# Fitting a helical minibinder to a bacterial ArsR-type protein

Target, a bacterial HTH ArsR-type domain-containing protein (possibly one domain of it): MDERIFQMHAEVCKSLASPVRLKILNSLRQGEKSVEEMARLLGLPKANLSQHLSILRQRRIVAARREGLNVYYKCANQKMFKACEILREVLMEQLAEGGRLGKWIDKREK

Starting binder, 81 residues in three helices: PSPAREVIRLIIEVVREINELEGEAYDEYYDEFIRIFNDFNDRLDEVLDAGDEERIERFFEDYVDRLEDLRDRVRRALRRQ

Folding the sequences together gives this model.
Amino acid sequence: MDERIFQMHAEVCKSLASPVRLKILNSLRQGEKSVEEMARLLGLPKANLSQHLSILRQRRIVAARREGLNVYYKCANQKMFKACEILREVLMEQLAEGGRLGKWIDKREK
Amino acid sequence: PSPAREVIRLIIEVVREINELEGEAYDEYYDEFIRIFNDFNDRLDEVLDAGDEERIERFFEDYVDRLEDLRDRVRRALRRQ
């Protein structure tokens, strides 16, 4: 696989490496939202939210459209939601198997 | 398999099946799963530290039952979509 594709892939992953940006993406699962709407839902100042949205937009994870003075955002590609779902699935497997429960089971089954 | 092993299997199975739901059903069932998962983890250390094997077994069996109930409801929702 070409080195450029690994670099591009890493940039997408860096865009998602923020709890705030993951919450922003999650808030868009049911359709586009305005900056004001997202700020209220997430409890964030609009300036802070706009900086996070800029990061996501630069990596083409979200798309913006303007309607007069309002800016609306949506997820650019629905596959991004599936990708996040798979990562959460991996996380749940790790937590279920690797934590206190997993250790307790290993101890009993040895 | 032990009830403890069944909890692990069900966590993985339920999350995977919830991921196949669309729209508001996904949000609804994922929120319920997270509540069960958090409640389980919040109580796990105390139950295991107490060392009462009968209590530990009942604890895991309770969450097997809760997770199986959730799984069955998710499966019914999947059949409707």
């Amino acid at each position: 696989m070409d080195e450029r594709i690994f670099q591009m892939h890493a940039e997408v992953c860096k865009s998602l490496a923020s709890p705030v940006r993951l919450k922003i993406l999650n808030s868009l699962r049911q359709g586009e939202k305005s900056v004001e709407e997202m700020a209220r839902l997430l409890g964030l100042p609009k300036a802070n939210l706009s900086q996070h949205l800029s990061i996501l937009r630069q990596r083409r994870i979200v798309a913006a459209r303007r309607e007069g003075l309002n800016v609306y955002y949506k997820c650019a590609n629905q596959k991004m939601f599936k990708a996040c779902e798979i990562l959460r699935e991996v996380l749940m497997e790790q937590l279920a198997e690797g934590g206190r429960l997993g250790k307790w089971i290993d101890k009993r089954e040895k | 398999p032990s009830p403890a092993r069944e909890v692990i299997r069900l966590i993985i199975e339920v999350v995977r099946e919830i991921n196949e739901l669309e729209g508001e059903a996904y949000d609804e069932y994922y929120d319920e799963f997270i509540r069960i998962f958090n409640d389980f983890n919040d109580r796990l250390d105390e139950v295991l530290d107490a060392g009462d094997e009968e209590r530990i077994e009942r604890f895991f069996e309770d969450y097997v039952d809760r997770l199986e109930d959730l799984r069955d409801r998710v499966r019914r929702a999947l059949r409707r979509q």

The site lay mainly along the target's C-terminal helical stretch. There the nonpolar Met92, Leu95, Ala96, Leu101, Trp104 and Ile105 were bordered by glutamates and arginines, with Arg29 and Gln30 forming a polar edge. Binder helices 1 and 2 ran along this surface, and helix 3 reached it near target Trp104.

All structures and the effects of all sequence changes were inferred by computation, not measured. Each trial made replacements in the current lead, initially the starting binder, and was compared with it.

## The nonpolar stretch and its borders

Trial 1 changed Leu44 to Gln in helix 2, and the predicted interface became weaker. Leucine had rested against target Arg100 and Leu101, whereas the variant could not be placed with confidence. A polar amide probably made a poor neighbour for the target's leucine. The starting design remained the current lead.

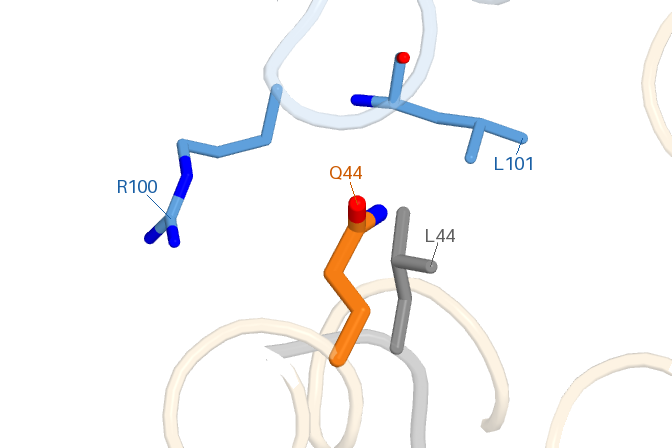
Leu44 to Gln beside target Arg100 and Leu101, with the old side chain gray, the new one orange and target residues blue. These views use one predicted model apiece and draw its polar contacts as dashes; the description keeps to bonds found in a majority of the models.

Trial 2 combined Arg5 to Ile, Ile11 to Glu and Ile12 to Leu in helix 1 with Tyr30 to Leu in helix 2. Predicted binding suffered badly, and no reliable pose emerged. The original residues had contacted target Ile105, Ala96, Glu93 and Arg88, respectively. Losing the salt bridge from Arg5 to target Glu109 and putting a charge beside target Ala96 were both plausible causes, but neither was tested alone.

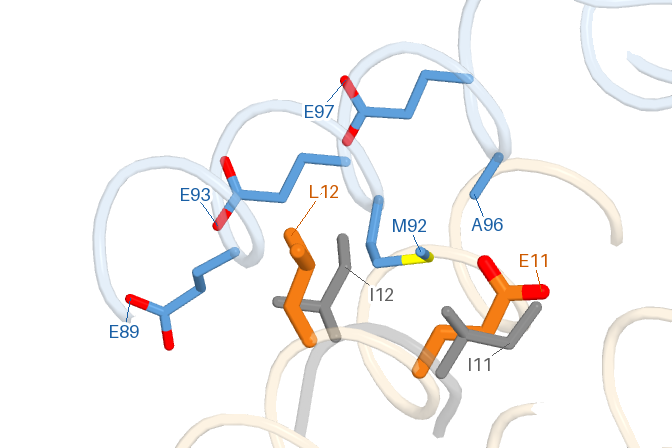
Ile12 to Leu and Ile11 to Glu, laid onto the earlier pose, near target Glu89, Met92, Glu93, Ala96 and Glu97.

With Glu20 to Asp in helix 1, trial 3, the modelled grip neither tightened nor loosened. The shorter acid gave up a salt bridge to target Lys82, while binder Asp27 gained a hydrogen bond to target Asn26. The bridge appeared dispensable or easily offset, and the lead was unchanged.

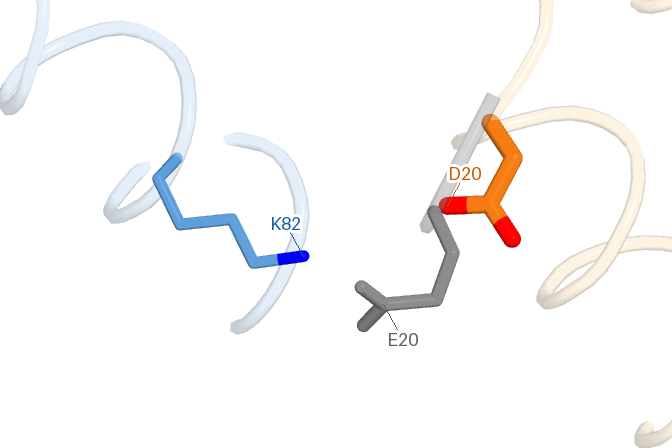
Glu20 to Asp, shown with target Lys82.

## Around target Met92 and the polar edge

Trial 4, Phe33 to Leu in helix 2, gave a probable gain in predicted affinity. Leucine only grazed target Met92, on which the ring had rested. However, binder Phe37 reached target Ala96, the Leu21 backbone hydrogen-bonded to target Arg29, and Asp27 switched its hydrogen bond from target Gln30 to Asn26. The benefit may have come from this resettling, and Leu33 was carried forward.

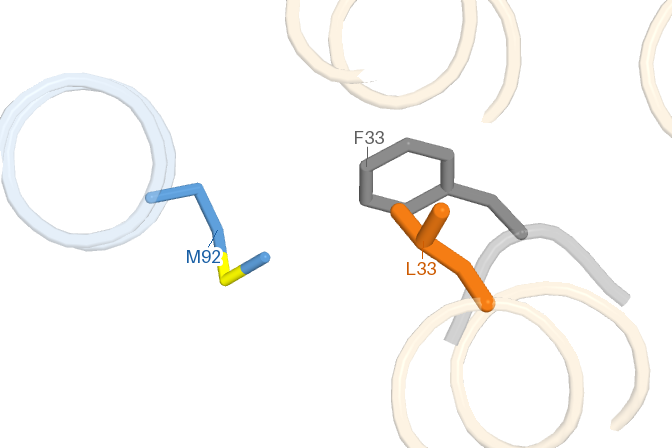
Phe33 to Leu, shown with target Met92.

Under the replacements of trial 5, Ile12 to Val, Val15 to Met, Asp31 to Arg and Phe60 to Leu, the computed interface weakened. Position 12 lost target Glu97, position 60 lost target Leu101, and binder Ile11 left target Ala96. Met15 kept valine's partners, and position 31 had no lasting contact either way. Thinner packing could explain the loss, though no single replacement could be blamed.

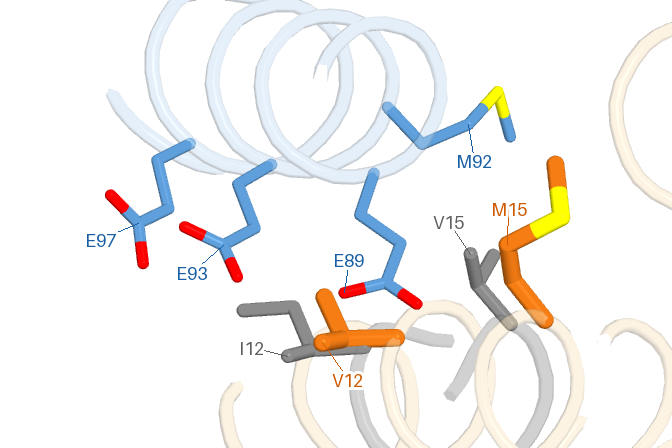
Val15 to Met and Ile12 to Val, with target Glu89, Met92, Glu93 and Glu97.

Trial 6 made only Val15 to Leu in helix 1, and predicted binding suffered greatly. Leucine still met target Glu89 and Met92, but binder Ile11 again lost target Ala96. The hydrogen bonds to target Arg29 and Asn26 also vanished, as Asp27 returned to target Gln30. Like methionine, leucine is longer than valine and may have propped the helix away from the surface.

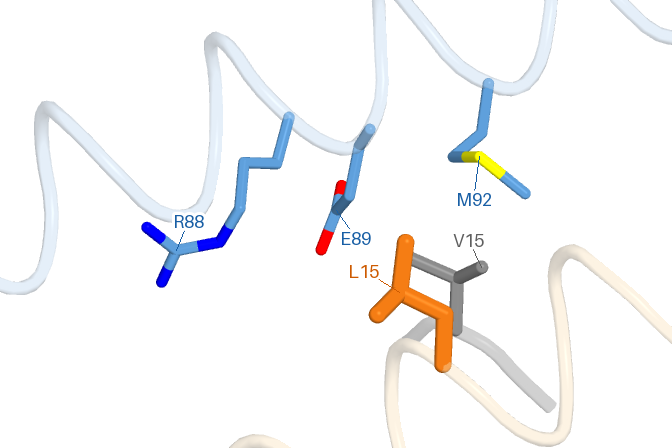
Val15 to Leu among target Arg88, Glu89 and Met92.

The modelled grip of trial 7, Glu24 to Asp in helix 2, stayed about the same. Glutamate had lain against target Gln30, which the shorter aspartate scarcely reached. This edge contact seemed to contribute little, and the Leu33 design remained the lead.

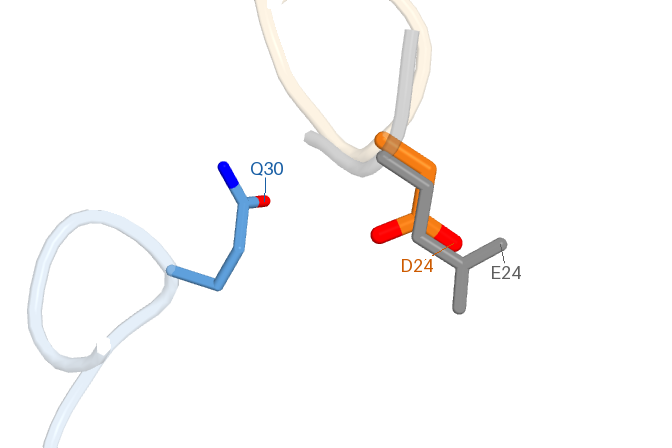
Glu24 to Asp, shown with target Gln30.

## From target Leu101 to Met92

Trial 8 joined Ile8 to Val, Ile34 to Phe, Phe40 to Tyr and Glu57 to Gln, for a likely gain in predicted affinity. In helix 1, Val8 kept target Ala96 and Leu101 but released Glu97 and Ile105. In helix 2, Phe34 only brushed target Met92 and Leu95, and Tyr40 no longer held target Leu101. Position 57 remained out of contact.

Meanwhile binder Leu33 settled on target Met92, Tyr30 hydrogen-bonded to the target's Arg88 backbone, and Phe37 lost target Met92 and Ala96. These mixed shifts singled out no cause, and all four replacements entered the lead.

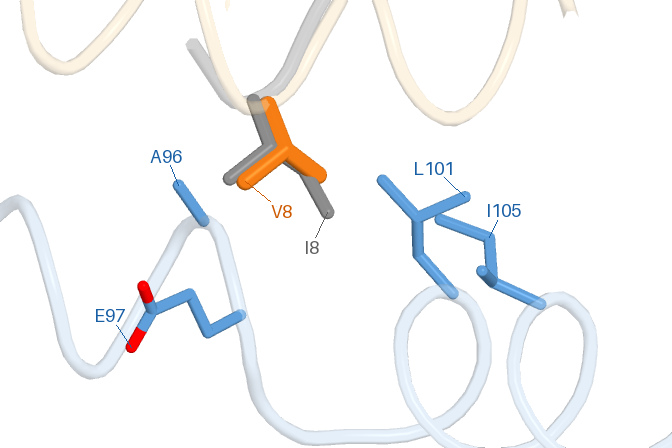
Ile8 to Val among target Ala96, Glu97, Leu101 and Ile105.

Under Val8 to Leu, trial 9, the predicted interface became much weaker. Leucine added target Ile105 to valine's partners, while binder Val7 gained target Leu101 and Phe37 regained target Met92. The contacts did not explain the loss, a reminder that more contact need not mean a better fit.

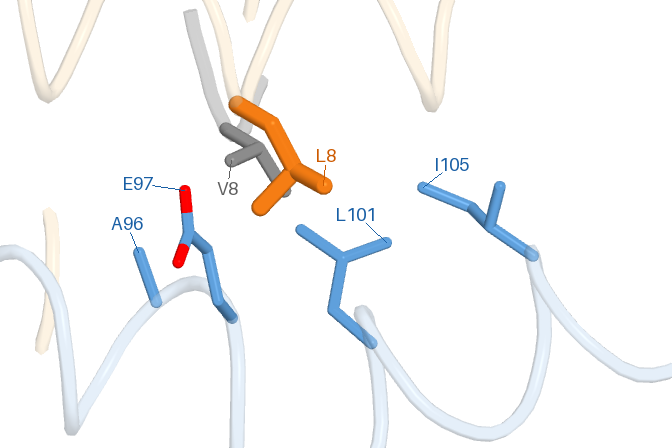
Val8 to Leu among target Ala96, Glu97, Leu101 and Ile105.

Trial 10 repeated Val8 to Leu alongside Pro1 to Glu, Tyr30 to Phe and Phe60 to Leu, and predicted binding was essentially unaffected. Leu8 again reached target Ile105. Phe30 still lay on target Arg88 and Met92 but lacked the hydroxyl for hydrogen bonding, Leu60 kept target Leu101 and Trp104, and position 1 stayed clear. Something in this set apparently offset the cost of Leu8, perhaps the smaller residue 60, which shared target Leu101 with it. The lead was unchanged.

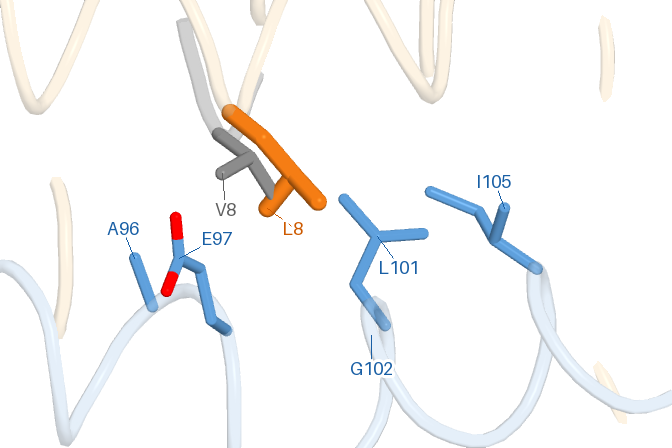
Val8 to Leu with target Ala96, Glu97, Leu101, Gly102 and Ile105.

With Leu33 to Tyr, trial 11, the modelled grip tightened. Tyrosine kept the contact with target Met92, a flexible, sulfur-bearing partner well suited to aromatic rings. Binder Ile11 also reached that methionine, Val7 met target Leu101, and the Asn19 backbone bonded to target Arg29, although Tyr30 lost target Met92 and its bond to the Arg88 backbone.

Because leucine had earlier outranked phenylalanine here, a ring alone was not the explanation. The hydroxyl or the new neighbour Phe34 may have mattered. Tyr33 was carried forward.

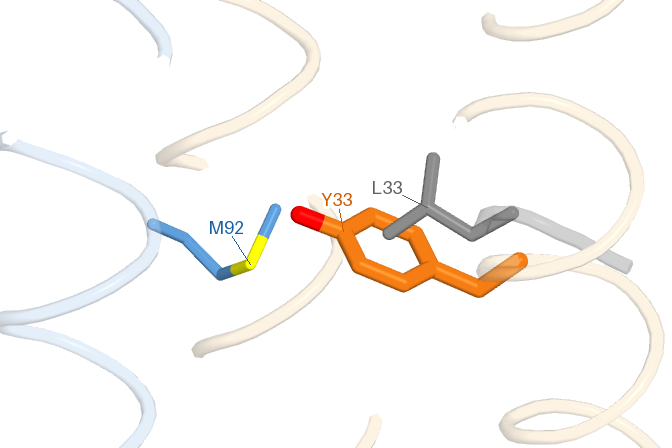
Leu33 to Tyr, shown with target Met92.

## Outlying positions and the packed face

Trial 12, Asp69 to Asn in helix 3, probably made no real difference to predicted affinity. Neither residue held any target contact, so removing this distant charge had little to alter. It was not retained.

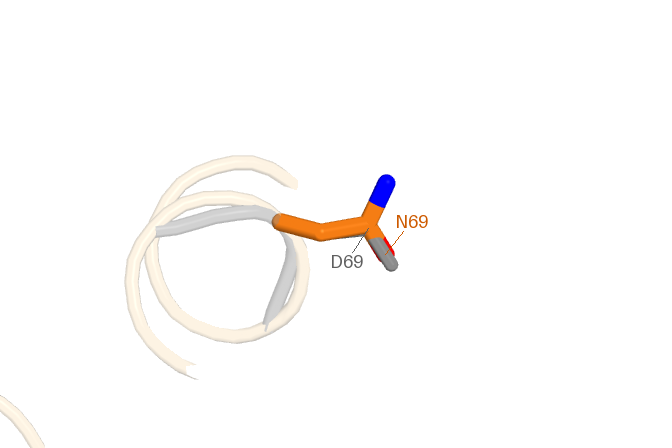
Asp69 to Asn, with no target residue close enough to be drawn.

Under trial 13's Val8 to Leu, Phe34 to Ile, Phe37 to Tyr and Phe60 to Leu, the computed interface became far weaker. Leu8 reached target Ile105 once more, but Ile34 lost target Arg88 and only skimmed Met92, Tyr37 lost target Leu95, and Leu60 lost target Trp104. Both backbone bonds to target Arg29 disappeared, and a new salt bridge from binder Arg16 to target Glu89 did not compensate. Eroded packing was a plausible cause. Leu60 was evidently no general remedy for Leu8.

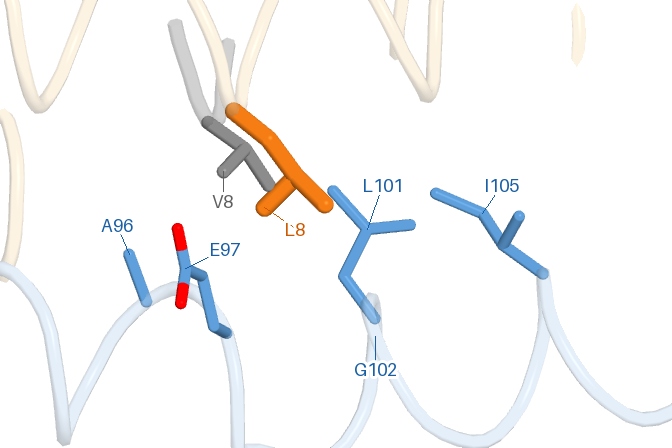
Val8 to Leu, drawn with target Ala96, Glu97, Leu101, Gly102 and Ile105.

Trial 14 paired Ser2 to Thr in the N-terminal loop with Arg71 to Glu in helix 3, and predicted binding improved. Serine had just grazed target Glu109, and neither new residue made a lasting contact. The interface offered no explanation, but both replacements joined the lead.

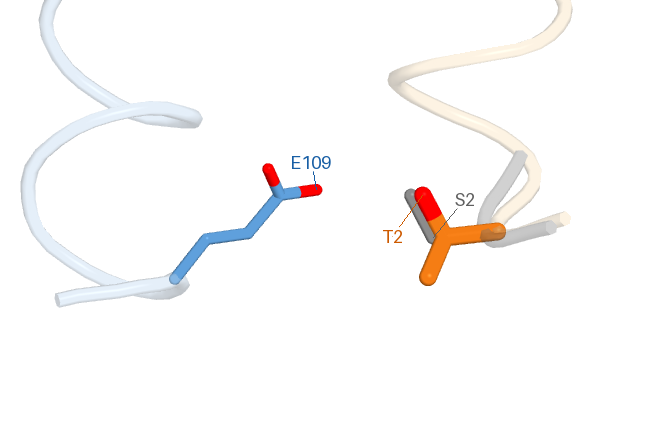
Ser2 to Thr, shown with target Glu109.

## Along target Arg100, Leu101 and Trp104

Trial 15 altered helix 2 with Phe37 to Tyr, Leu44 to Thr, Asp45 to Ala and Leu48 to Arg. The modelled grip loosened sharply, leaving no dependable pose. Phe37 had covered target Met92 and Leu95, the leucines had covered target Arg100, Leu101 and Trp104, and Asp45 had formed a salt bridge with that arginine. Together the replacements removed nonpolar surface and set a positive charge near another, probably an unfavourable combination. The lead stood.

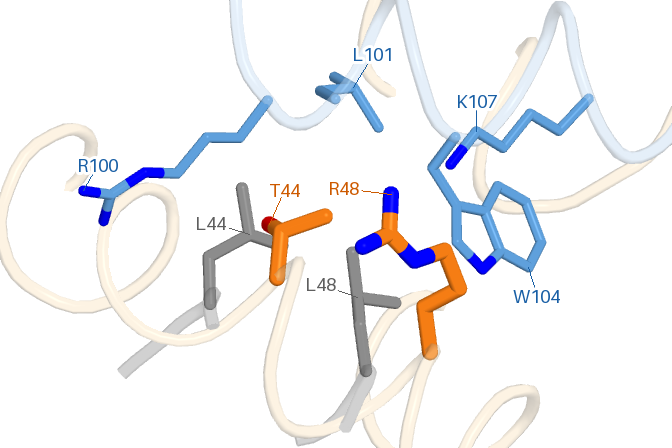
Leu48 to Arg and Leu44 to Thr near target Arg100, Leu101, Trp104 and Lys107.

Trial 16, Asp27 to Tyr with Phe60 to Trp, brought a probable large loss of predicted affinity and an uncertain pose. Asp27 had only brushed target Asn26 and Gln30, while Phe60 had nestled against target Leu101 and Trp104. Either bulkier side chain might have crowded the interface, and neither was kept.

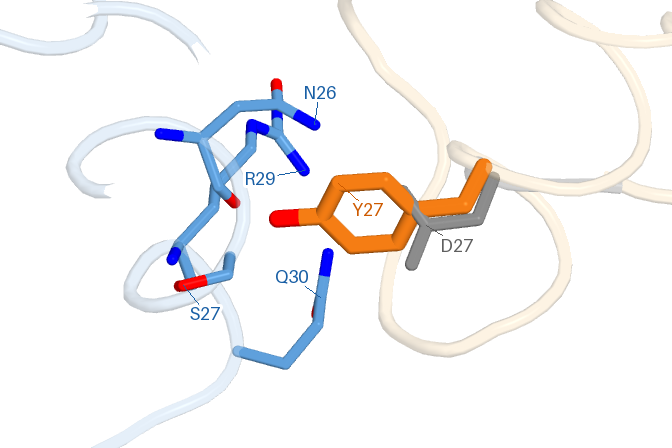
Asp27 to Tyr, laid onto the earlier pose, near target Asn26, Ser27, Arg29 and Gln30.

Under Val7 to Tyr in helix 1, trial 17, the predicted interface weakened. Valine had sat against target Leu101. Tyrosine hardly met it, and binder Leu44 lost that contact too. The large ring probably disturbed the cluster around this leucine, so Val7 stayed.

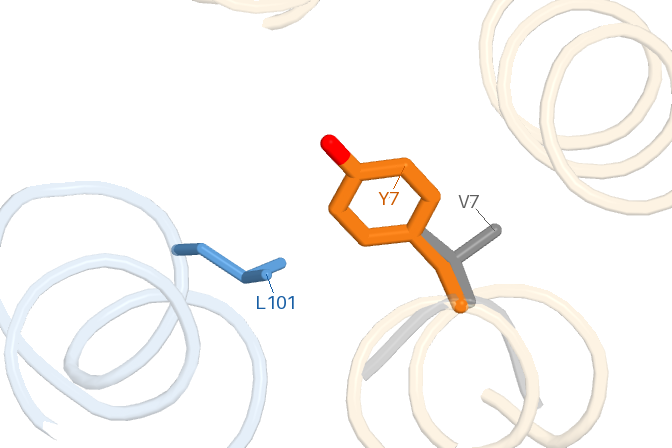
Val7 to Tyr, shown with target Leu101.

Trial 18 combined Val15 to Lys with Ile56 to Val, and predicted binding suffered severely, with no trustworthy pose. Val15 had lain on target Glu89 and Met92, and Ile56, in helix 3, on target Trp104. Although lysine might have paired with the glutamate, the result fitted the poor showing of longer residues at position 15. Trimming residue 56 could also have contributed.

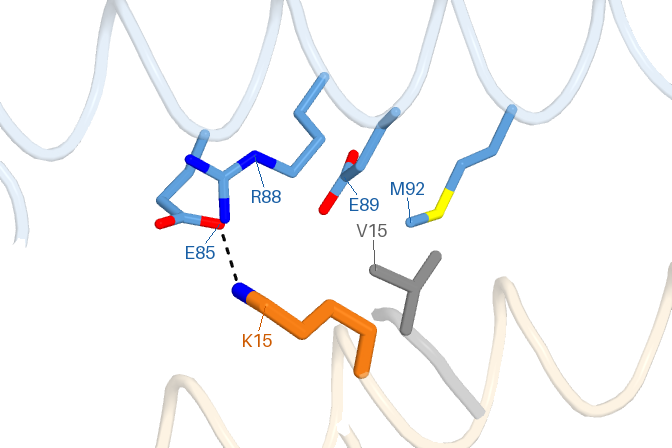
Val15 to Lys among target Glu85, Arg88, Glu89 and Met92.

## The interface as a whole

The best design was the lead from trial 14: PTPAREVVRLIIEVVREINELEGEAYDEYYDEYFRIFNDYNDRLDEVLDAGDEERIQRFFEDYVDRLEDLEDRVRRALRRQ

It carried Thr2, Val8, Tyr33, Phe34, Tyr40, Gln57 and Glu71. Its predicted binding was far better than that of the starting design, and its interface was modelled with confidence.

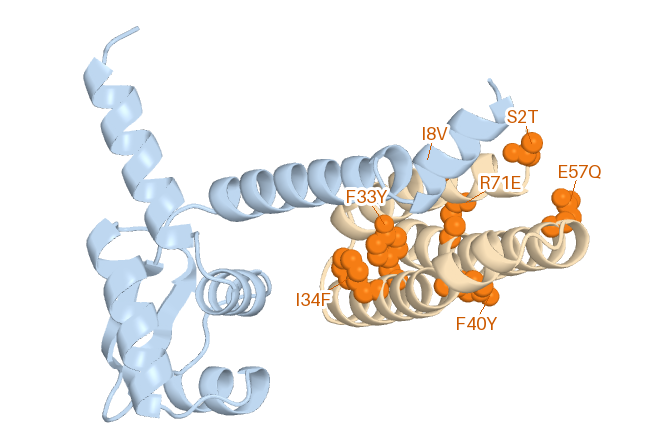
The whole final complex, with the target pale blue, the binder pale orange and side chains that differ from the start as orange spheres.

The predictions favored compact nonpolar side chains on binder helix 1: Val7 on target Leu101, Val8 on Ala96 and Leu101, Ile11 on Met92 and Ala96, and Val15 on Glu89 and Met92. The best design also gathered the aromatic Tyr33, Phe34 and Phe37 around target Met92, and covered the target's Leu101 and Trp104 patch with the hydrophobic Leu44, Leu48, Ile56 and Phe60.

Polar contacts framed this core, though most were not tested singly. Binder Asp45 and Asp49 paired with target Arg100, Glu53 with Arg108, Arg5 with Glu109, and Arg16 with Glu93. Binder Tyr26 and Tyr30 hydrogen-bonded to target Arg88, and the binder's backbone to target Arg29 and Gln30.

The predictions tolerated conservative replacements at binder positions 20, 24 and 69. They argued against longer side chains at 15, a bulky ring at 7, polar residues at 44 and, in most settings tried, leucine at 8. Above all, they favored close nonpolar fit over added bulk.